Client: The target is an LXG domain-containing protein from Oceanobacillus: MLKEHYLIEDYSTVLDTVENLFNSTMKAVNMAENAEFSTKNDVLAEMNHSLETLMSLNRKKIDREVDEQAWTYVGSKTYV

The starting nanobody, numbered sequentially along its chain, is: EVQLVESGGGVVQPGRSLRLSCAASGFTISDYGMHWVRQAPGKGLEWIGNIYKSGSIDYNPSLKSLVTISRDDSTNTLYLQMNSLRAEDTAIYYCARFGLSDEDDGTIIIYWGKGTLVTVSS

Computed backbone of the complex, before any changes:
Amino acid sequence: MLKEHYLIEDYSTVLDTVENLFNSTMKAVNMAENAEFSTKNDVLAEMNHSLETLMSLNRKKIDREVDEQAWTYVGSKTYV
Amino acid sequence: EVQLVESGGGVVQPGRSLRLSCAASGFTISDYGMHWVRQAPGKGLEWIGNIYKSGSIDYNPSLKSLVTISRDDSTNTLYLQMNSLRAEDTAIYYCARFGLSDEDDGTIIIYWGKGTLVTVSS
Repeated sequence: MLKEHYLIEDYSTVLDTVENLFNSTMKAVNMAENAEFSTKNDVLAEMNHSLETLMSLNRKKIDREVDEQAWTYVGSKTYV
Repeated sequence: EVQLVESGGGVVQPGRSLRLSCAASGFTISDYGMHWVRQAPGKGLEWIGNIYKSGSIDYNPSLKSLVTISRDDSTNTLYLQMNSLRAEDTAIYYCARFGLSDEDDGTIIIYWGKGTLVTVSS
């Protein structure tokens, strides 16, 4: 479930990034089927960029949750 | 409702050209990446390529010289132009779009059309 790992505002970017990863994977399958590896490094760079984007979007959600928990903790404490 | 309907398939002679259409409804095609995929008899799915939201196009390297993907935003229609057709291009051709099964919870899905059959007889 995307909601467990990403912010709802980022779902469109997650979807686009997964689509890019699918395209890169299909190029890799084509390389295997035809034994044609001249674009290997380009395809690997595409995949790496896609995965790094997803990791960054997941980090954004985690950081948002940490910040919200910190504010909730501060806000719930009585400063008498 | 998201719907994709492919058309333009049929029997063609080797060496001829054919243009397939994919009529989209329930969404604006320029808001999504659109894909062409084919399945030859007794074989798995083969990705042909996609047109991004931006209009940029990415092709299966094996097919890049033989196919052209285009989009007409005014008619909400995706096209696949195929040239110099060969018997090995005989397949059911599908258009597809990525989406979410639930906009709030998010499971990634693919919407598929029913396909259009292209037969290249030699």

Consultant: Every structure and outcome here comes from computation, not measurement.

Client: Should the variant with F98Y and D104G bind worse than this starting template?

Consultant: Yes, far worse by prediction. In the template's CDR3, Phe98 rests against target Leu15, Glu19 and Phe22, and Asp104's backbone hydrogen-bonds to target Tyr11. The variant cannot be placed reliably, and neither edit can be blamed alone.

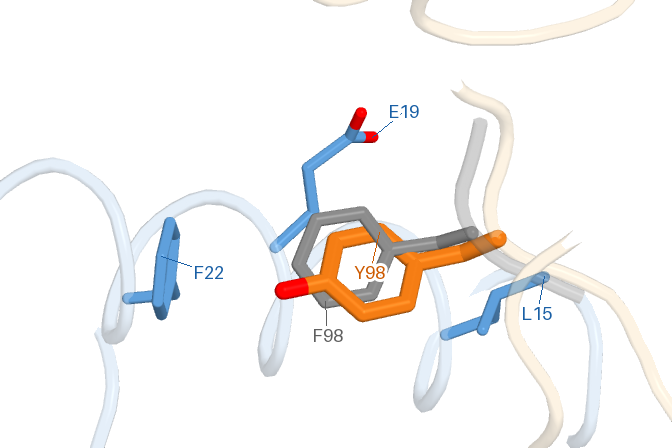
F98Y is shown with the old side chain gray, the new one orange, and target Leu15, Glu19 and Phe22 blue. Each close-up shows one of several predicted models, with close polar atoms joined by dashes; the discussion ignores those that don't recur across predictions.

Client: Would the H35Y variant bind less well than the template?

Consultant: Yes, it is predicted to bind far less well. His35, in the binder's CDR1, hydrogen-bonds to target Glu19 and lies against Phe22. No dependable binding arrangement emerges with tyrosine, perhaps because its longer, rigid side chain fits poorly.

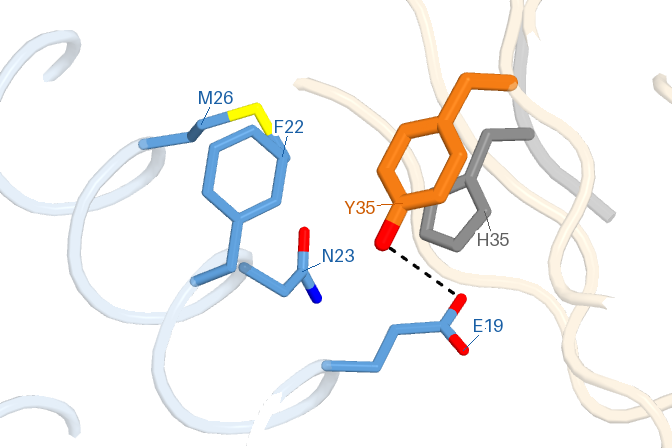
H35Y is shown with target Glu19, Phe22, Asn23 and Met26.

Client: Does H35K reduce the binder's hold?

Consultant: No, the predicted hold is about the same, and the template stays. Binder Lys35 forms a salt bridge with target Glu19, still touches Phe22 and hydrogen-bonds to Asn23. Framework Trp47 loses its packing against target Phe22 and Asn23, possibly offsetting those gains.

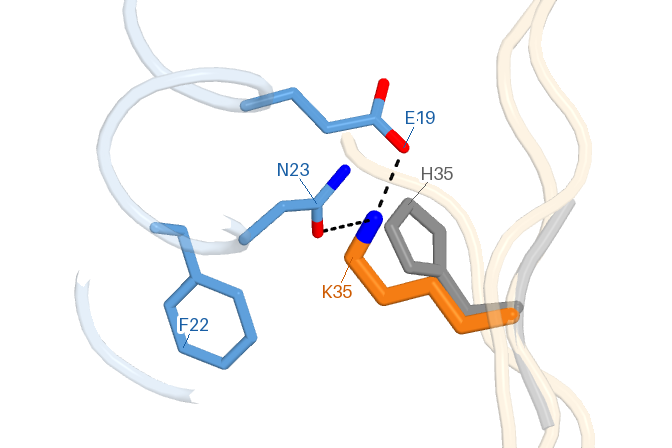
H35K is shown with target Glu19, Phe22 and Asn23.

Client: Should Y52K bind worse than the template?

Consultant: No, it is predicted to bind better, and becomes the template. In the binder's CDR2, Tyr52 hydrogen-bonds to target Asn23. Lysine instead forms a salt bridge with target Asp16, hydrogen-bonds to that residue's backbone and to Asn20, and touches Glu19. Positive charge probably suits this acidic patch, although binder Lys53 gives up its own bridge to Asp16.

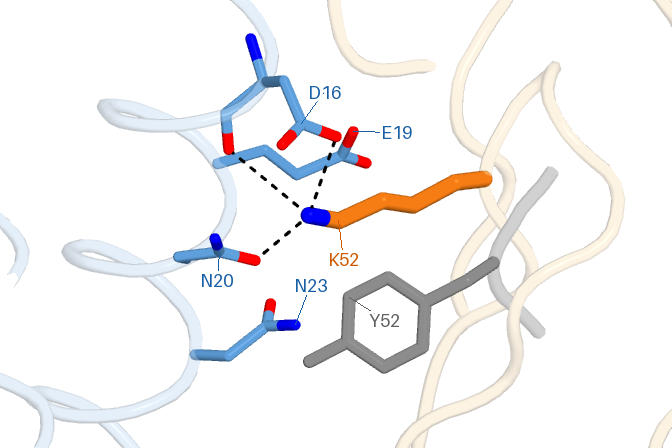
Y52K is shown with target Asp16, Glu19, Asn20 and Asn23.

Client: Would N50S bind less well?

Consultant: No, about as well in the prediction, so the template keeps Asn50. This CDR2 residue hydrogen-bonds to target Glu19 and Asn23, while the shorter serine reaches only Asn23. Binder Lys53 regains its bridge to target Asp16, which may compensate.

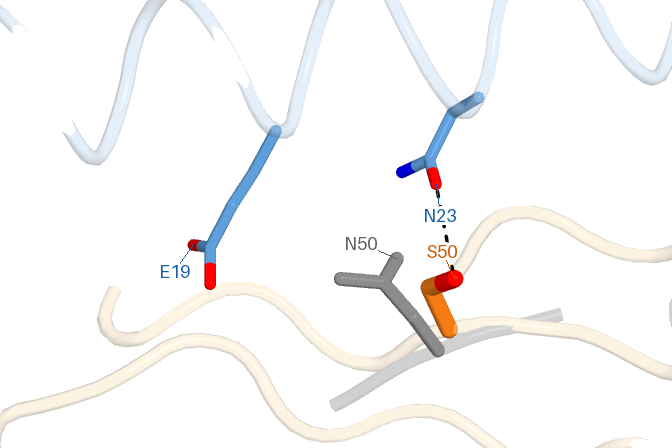
N50S is shown with target Glu19 and Asn23.

Client: Do K52Y and L100V together loosen the hold?

Consultant: Yes, the computed hold is weaker. Binder position 52 trades its bonds to target Asp16 and Asn20 for one to Asn23. In CDR3, Val100 touches target Leu2 and Tyr11 besides the Leu15 that leucine meets. Undoing Y52K plausibly explains the decline, but valine's effect is not isolated.

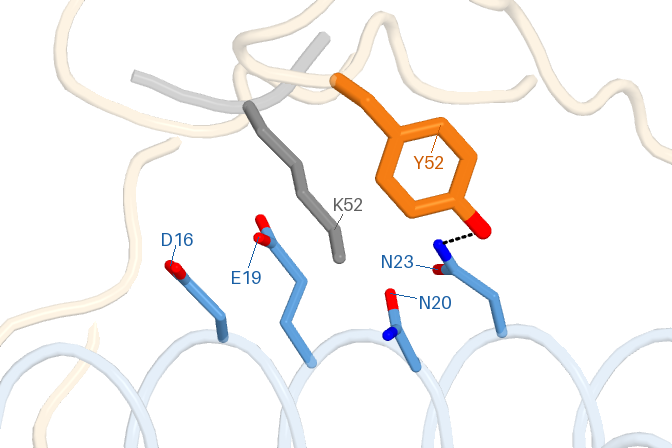
K52Y is shown with target Asp16, Glu19, Asn20 and Asn23.

Client: Should we expect H35W to bind worse than the template?

Consultant: Yes, worse binding is expected. Binder Trp35 keeps the hydrogen bond to target Glu19 and the contact with Phe22, but binder Lys52 loses both bonds to target Asp16. The bulky ring may disturb the neighboring fit.

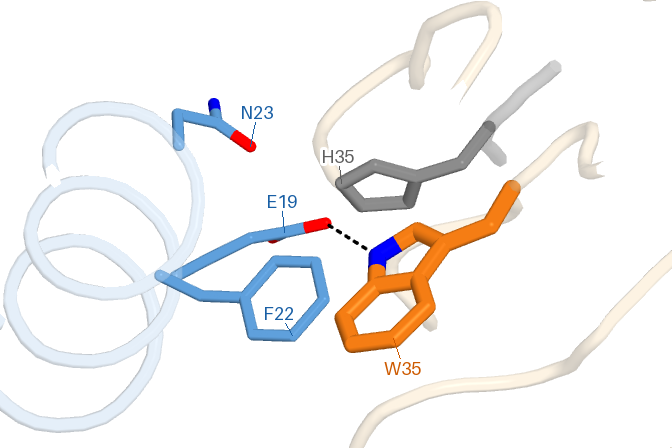
H35W is shown with target Glu19, Phe22 and Asn23.

Client: Would F98E bind less well?

Consultant: Yes, less well, as modelled. Binder Phe98 covers target Val18, Glu19 and Phe22, whereas glutamate meets only Glu19, bringing two negative charges together. Binder His35 also loses its contacts with Glu19. Repulsion and lost nonpolar packing probably both contribute.

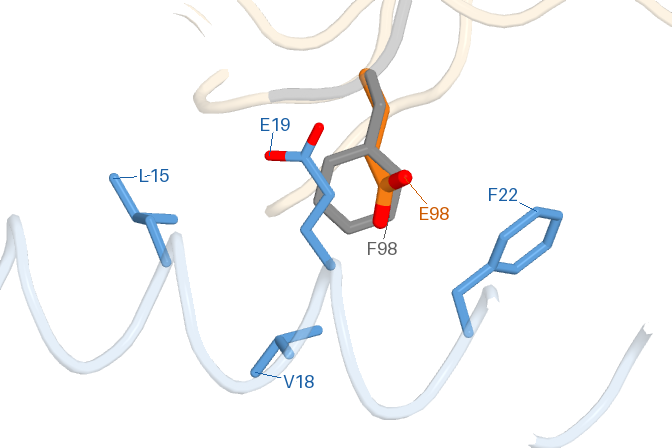
F98E is shown with target Leu15, Val18, Glu19 and Phe22.

Client: Does K52Y with F98R weaken the hold?

Consultant: Yes, the predicted hold is greatly reduced. The binder gives up both its lysine beside target Asp16 and its ring against target Phe22. The modelled complex is too uncertain to say what either replacement touches.

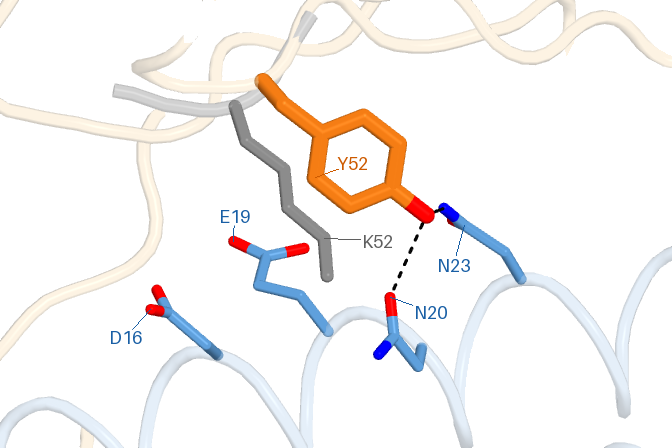
K52Y is shown beside target Asp16, Glu19, Asn20 and Asn23.

Client: Should the variant with Y59T and F98P bind worse?

Consultant: Yes, it is expected to bind far worse. CDR2's Tyr59 only grazes target Lys27, while proline at binder position 98 removes a well-packed ring and constrains the backbone. That makes F98P the likelier cause, though the edits come together and yield no trustworthy structure.

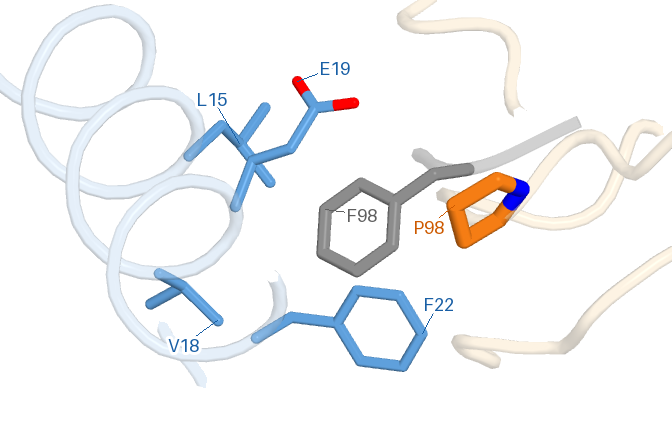
F98P is shown on the template's pose, with target Leu15, Val18, Glu19 and Phe22.

Client: Would L100I bind less well than the template?

Consultant: No, it is predicted to bind better, and is carried forward. Binder Leu100 touches target Leu15, while isoleucine also reaches Leu2 and Tyr11. Its branching may fit this hydrophobic patch more closely. Among other shifts, binder Tyr32 gains contact with target Leu15, and binder Lys53 again pairs with target Asp16.

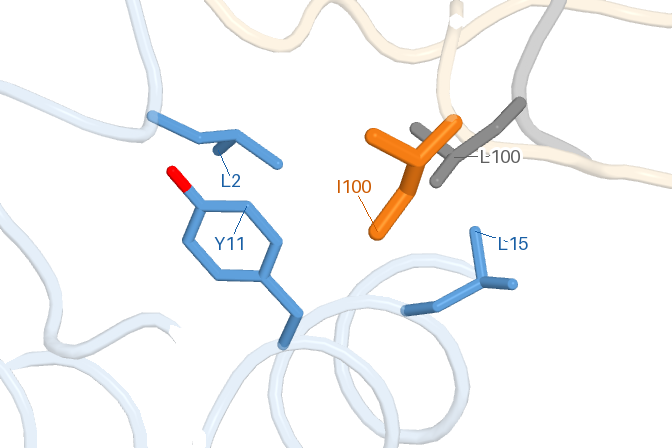
L100I is shown with target Leu2, Tyr11 and Leu15.

Client: Does F98V reduce the hold?

Consultant: Yes, the computed hold falls sharply, and the binder has no reliable placement. Valine is nonpolar but probably too short to span target Leu15, Glu19 and Phe22 as phenylalanine does. Since glutamate costs less here, hydrophobicity alone does not explain the ranking.

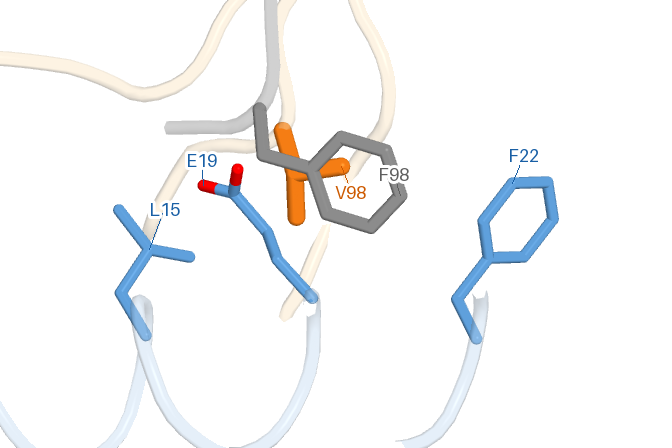
F98V is shown with target Leu15, Glu19 and Phe22.

Client: Should D105W with I108N bind worse than the template?

Consultant: Yes, far worse by prediction. CDR3's Asp105 pairs backbone to backbone with target Leu2 and Lys3, and forms a salt bridge with Lys3. Tryptophan merely rests against target Lys3 and Tyr11. Binder Ile108 touches target Leu2 and Val18, while polar asparagine makes no lasting contact. Either loss could matter.

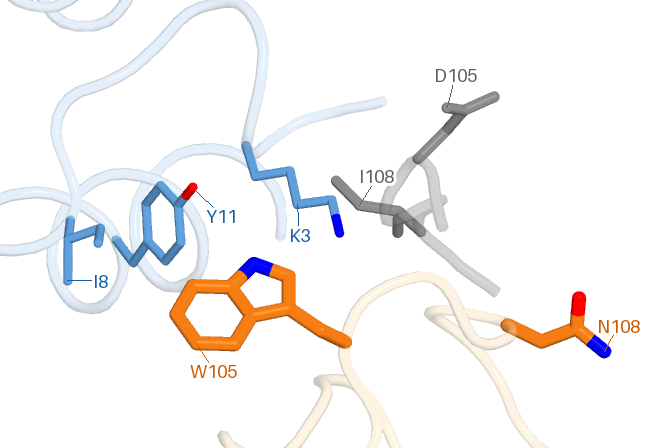
D105W and I108N are shown with the old binder laid onto the new pose, beside target Lys3, Ile8 and Tyr11.

Client: Would F98R with G99F bind less well?

Consultant: Yes, far less well in the prediction. Yet binder Arg98 keeps phenylalanine's partners and adds a salt bridge to target Glu19, and binder position 99 only brushes target Leu15 either way. The contacts do not explain this drop.

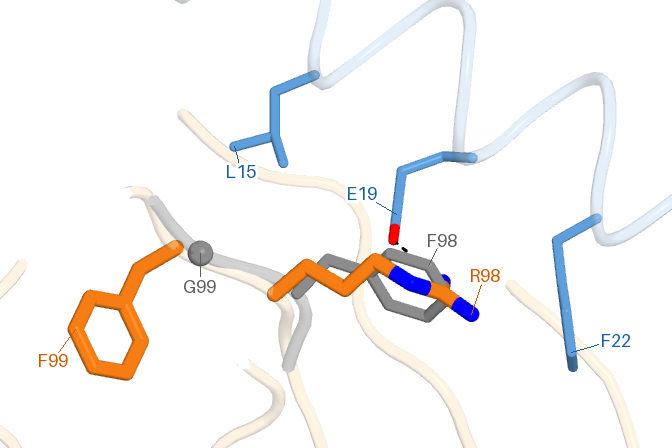
F98R and G99F are shown with target Leu15, Glu19 and Phe22.

Client: Do I29F and G106A loosen the hold?

Consultant: No, the predicted hold becomes firmer, and both join the template. In CDR3, Ala106 keeps glycine's backbone hydrogen bond with target Leu2 and adds packing against Tyr11. CDR1's position 29 has no persistent target contact with either side chain. The added methyl is a plausible contributor, but the two effects cannot be separated.

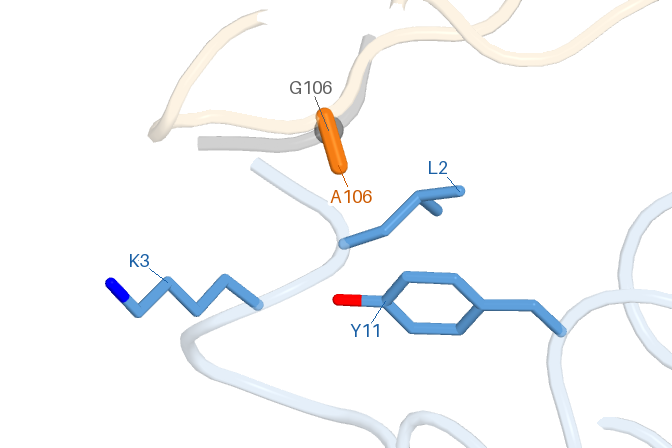
G106A is shown with target Leu2, Lys3 and Tyr11.

Client: Should K53N bind worse than the template?

Consultant: Yes, it is predicted to bind worse. CDR2's Lys53 forms a salt bridge with target Asp16, whereas the shorter, neutral asparagine finds no stable partner. Binder Lys52 picks up bridges to target Asp16 and Glu19, apparently without making up for the missing charge.

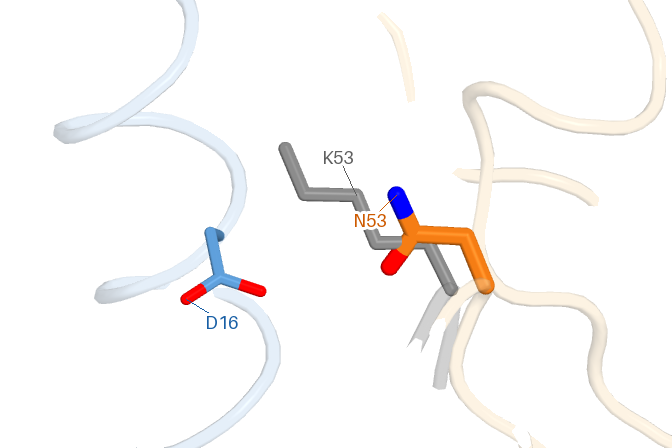
K53N is shown with target Asp16.

Client: Would F98V with I100W bind less well?

Consultant: Yes, far less well, as computed. Binder Val98 only skims target Leu15 and Glu19 and misses Phe22. Binder Trp100 keeps isoleucine's partners and adds target Lys3, while binder Ala106 loses target Tyr11. F98V alone is very costly on an earlier template, and the extra bulk at 100 does not appear to rescue it.

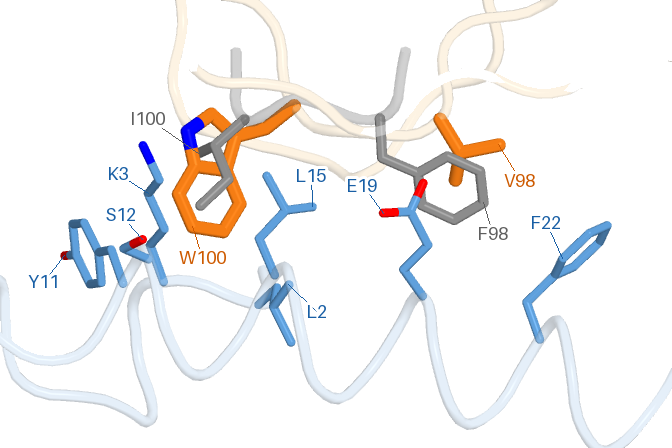
I100W and F98V are shown with target Leu2, Lys3, Tyr11, Ser12, Leu15, Glu19 and Phe22.

Client: Which design ranks best overall?

Consultant: The one carrying I29F, Y52K, L100I and G106A, which has a confidently modelled interface and is predicted to bind far better than the start: EVQLVESGGGVVQPGRSLRLSCAASGFTFSDYGMHWVRQAPGKGLEWIGNIKKSGSIDYNPSLKSLVTISRDDSTNTLYLQMNSLRAEDTAIYYCARFGISDEDDATIIIYWGKGTLVTVSS

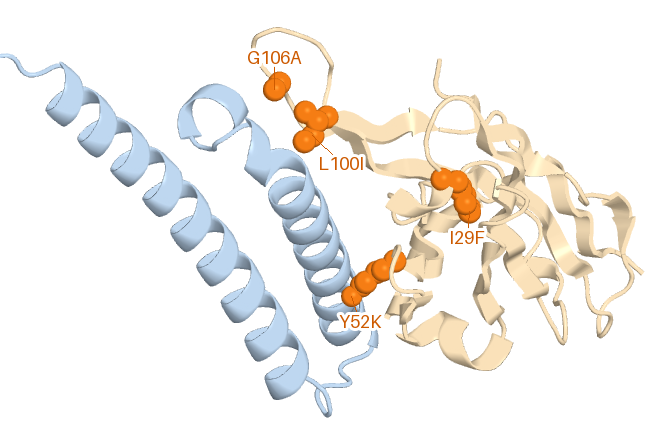
The final complex is shown with the target pale blue, the binder pale orange, and side chains that differ from the start as orange spheres.

Client: What does this target want from a binder?

Consultant: The predictions favor closely fitted nonpolar side chains in CDR3: Phe98 against target Leu15, Glu19 and Phe22, and Ile100 against target Leu2, Tyr11 and Leu15. On the evidence of paired edits only, they also favor binder Asp105 and Ala106 bonding to target Leu2's backbone, and binder Ile108 beside target Val18.

Near the target's acidic Asp16 and Glu19, they favor lysines at binder positions 52 and 53, with histidine or lysine at 35 and asparagine or serine at 50. Binder Trp47, Asp58 and Asn60 through Ser62 extend the interface along target Phe22 to Asn34, though no variant tests them.

The predictions argue against large aromatic rings at binder position 35, removing either lysine at 52 or 53, and replacing Phe98, since every variant lacking it ranks below its template.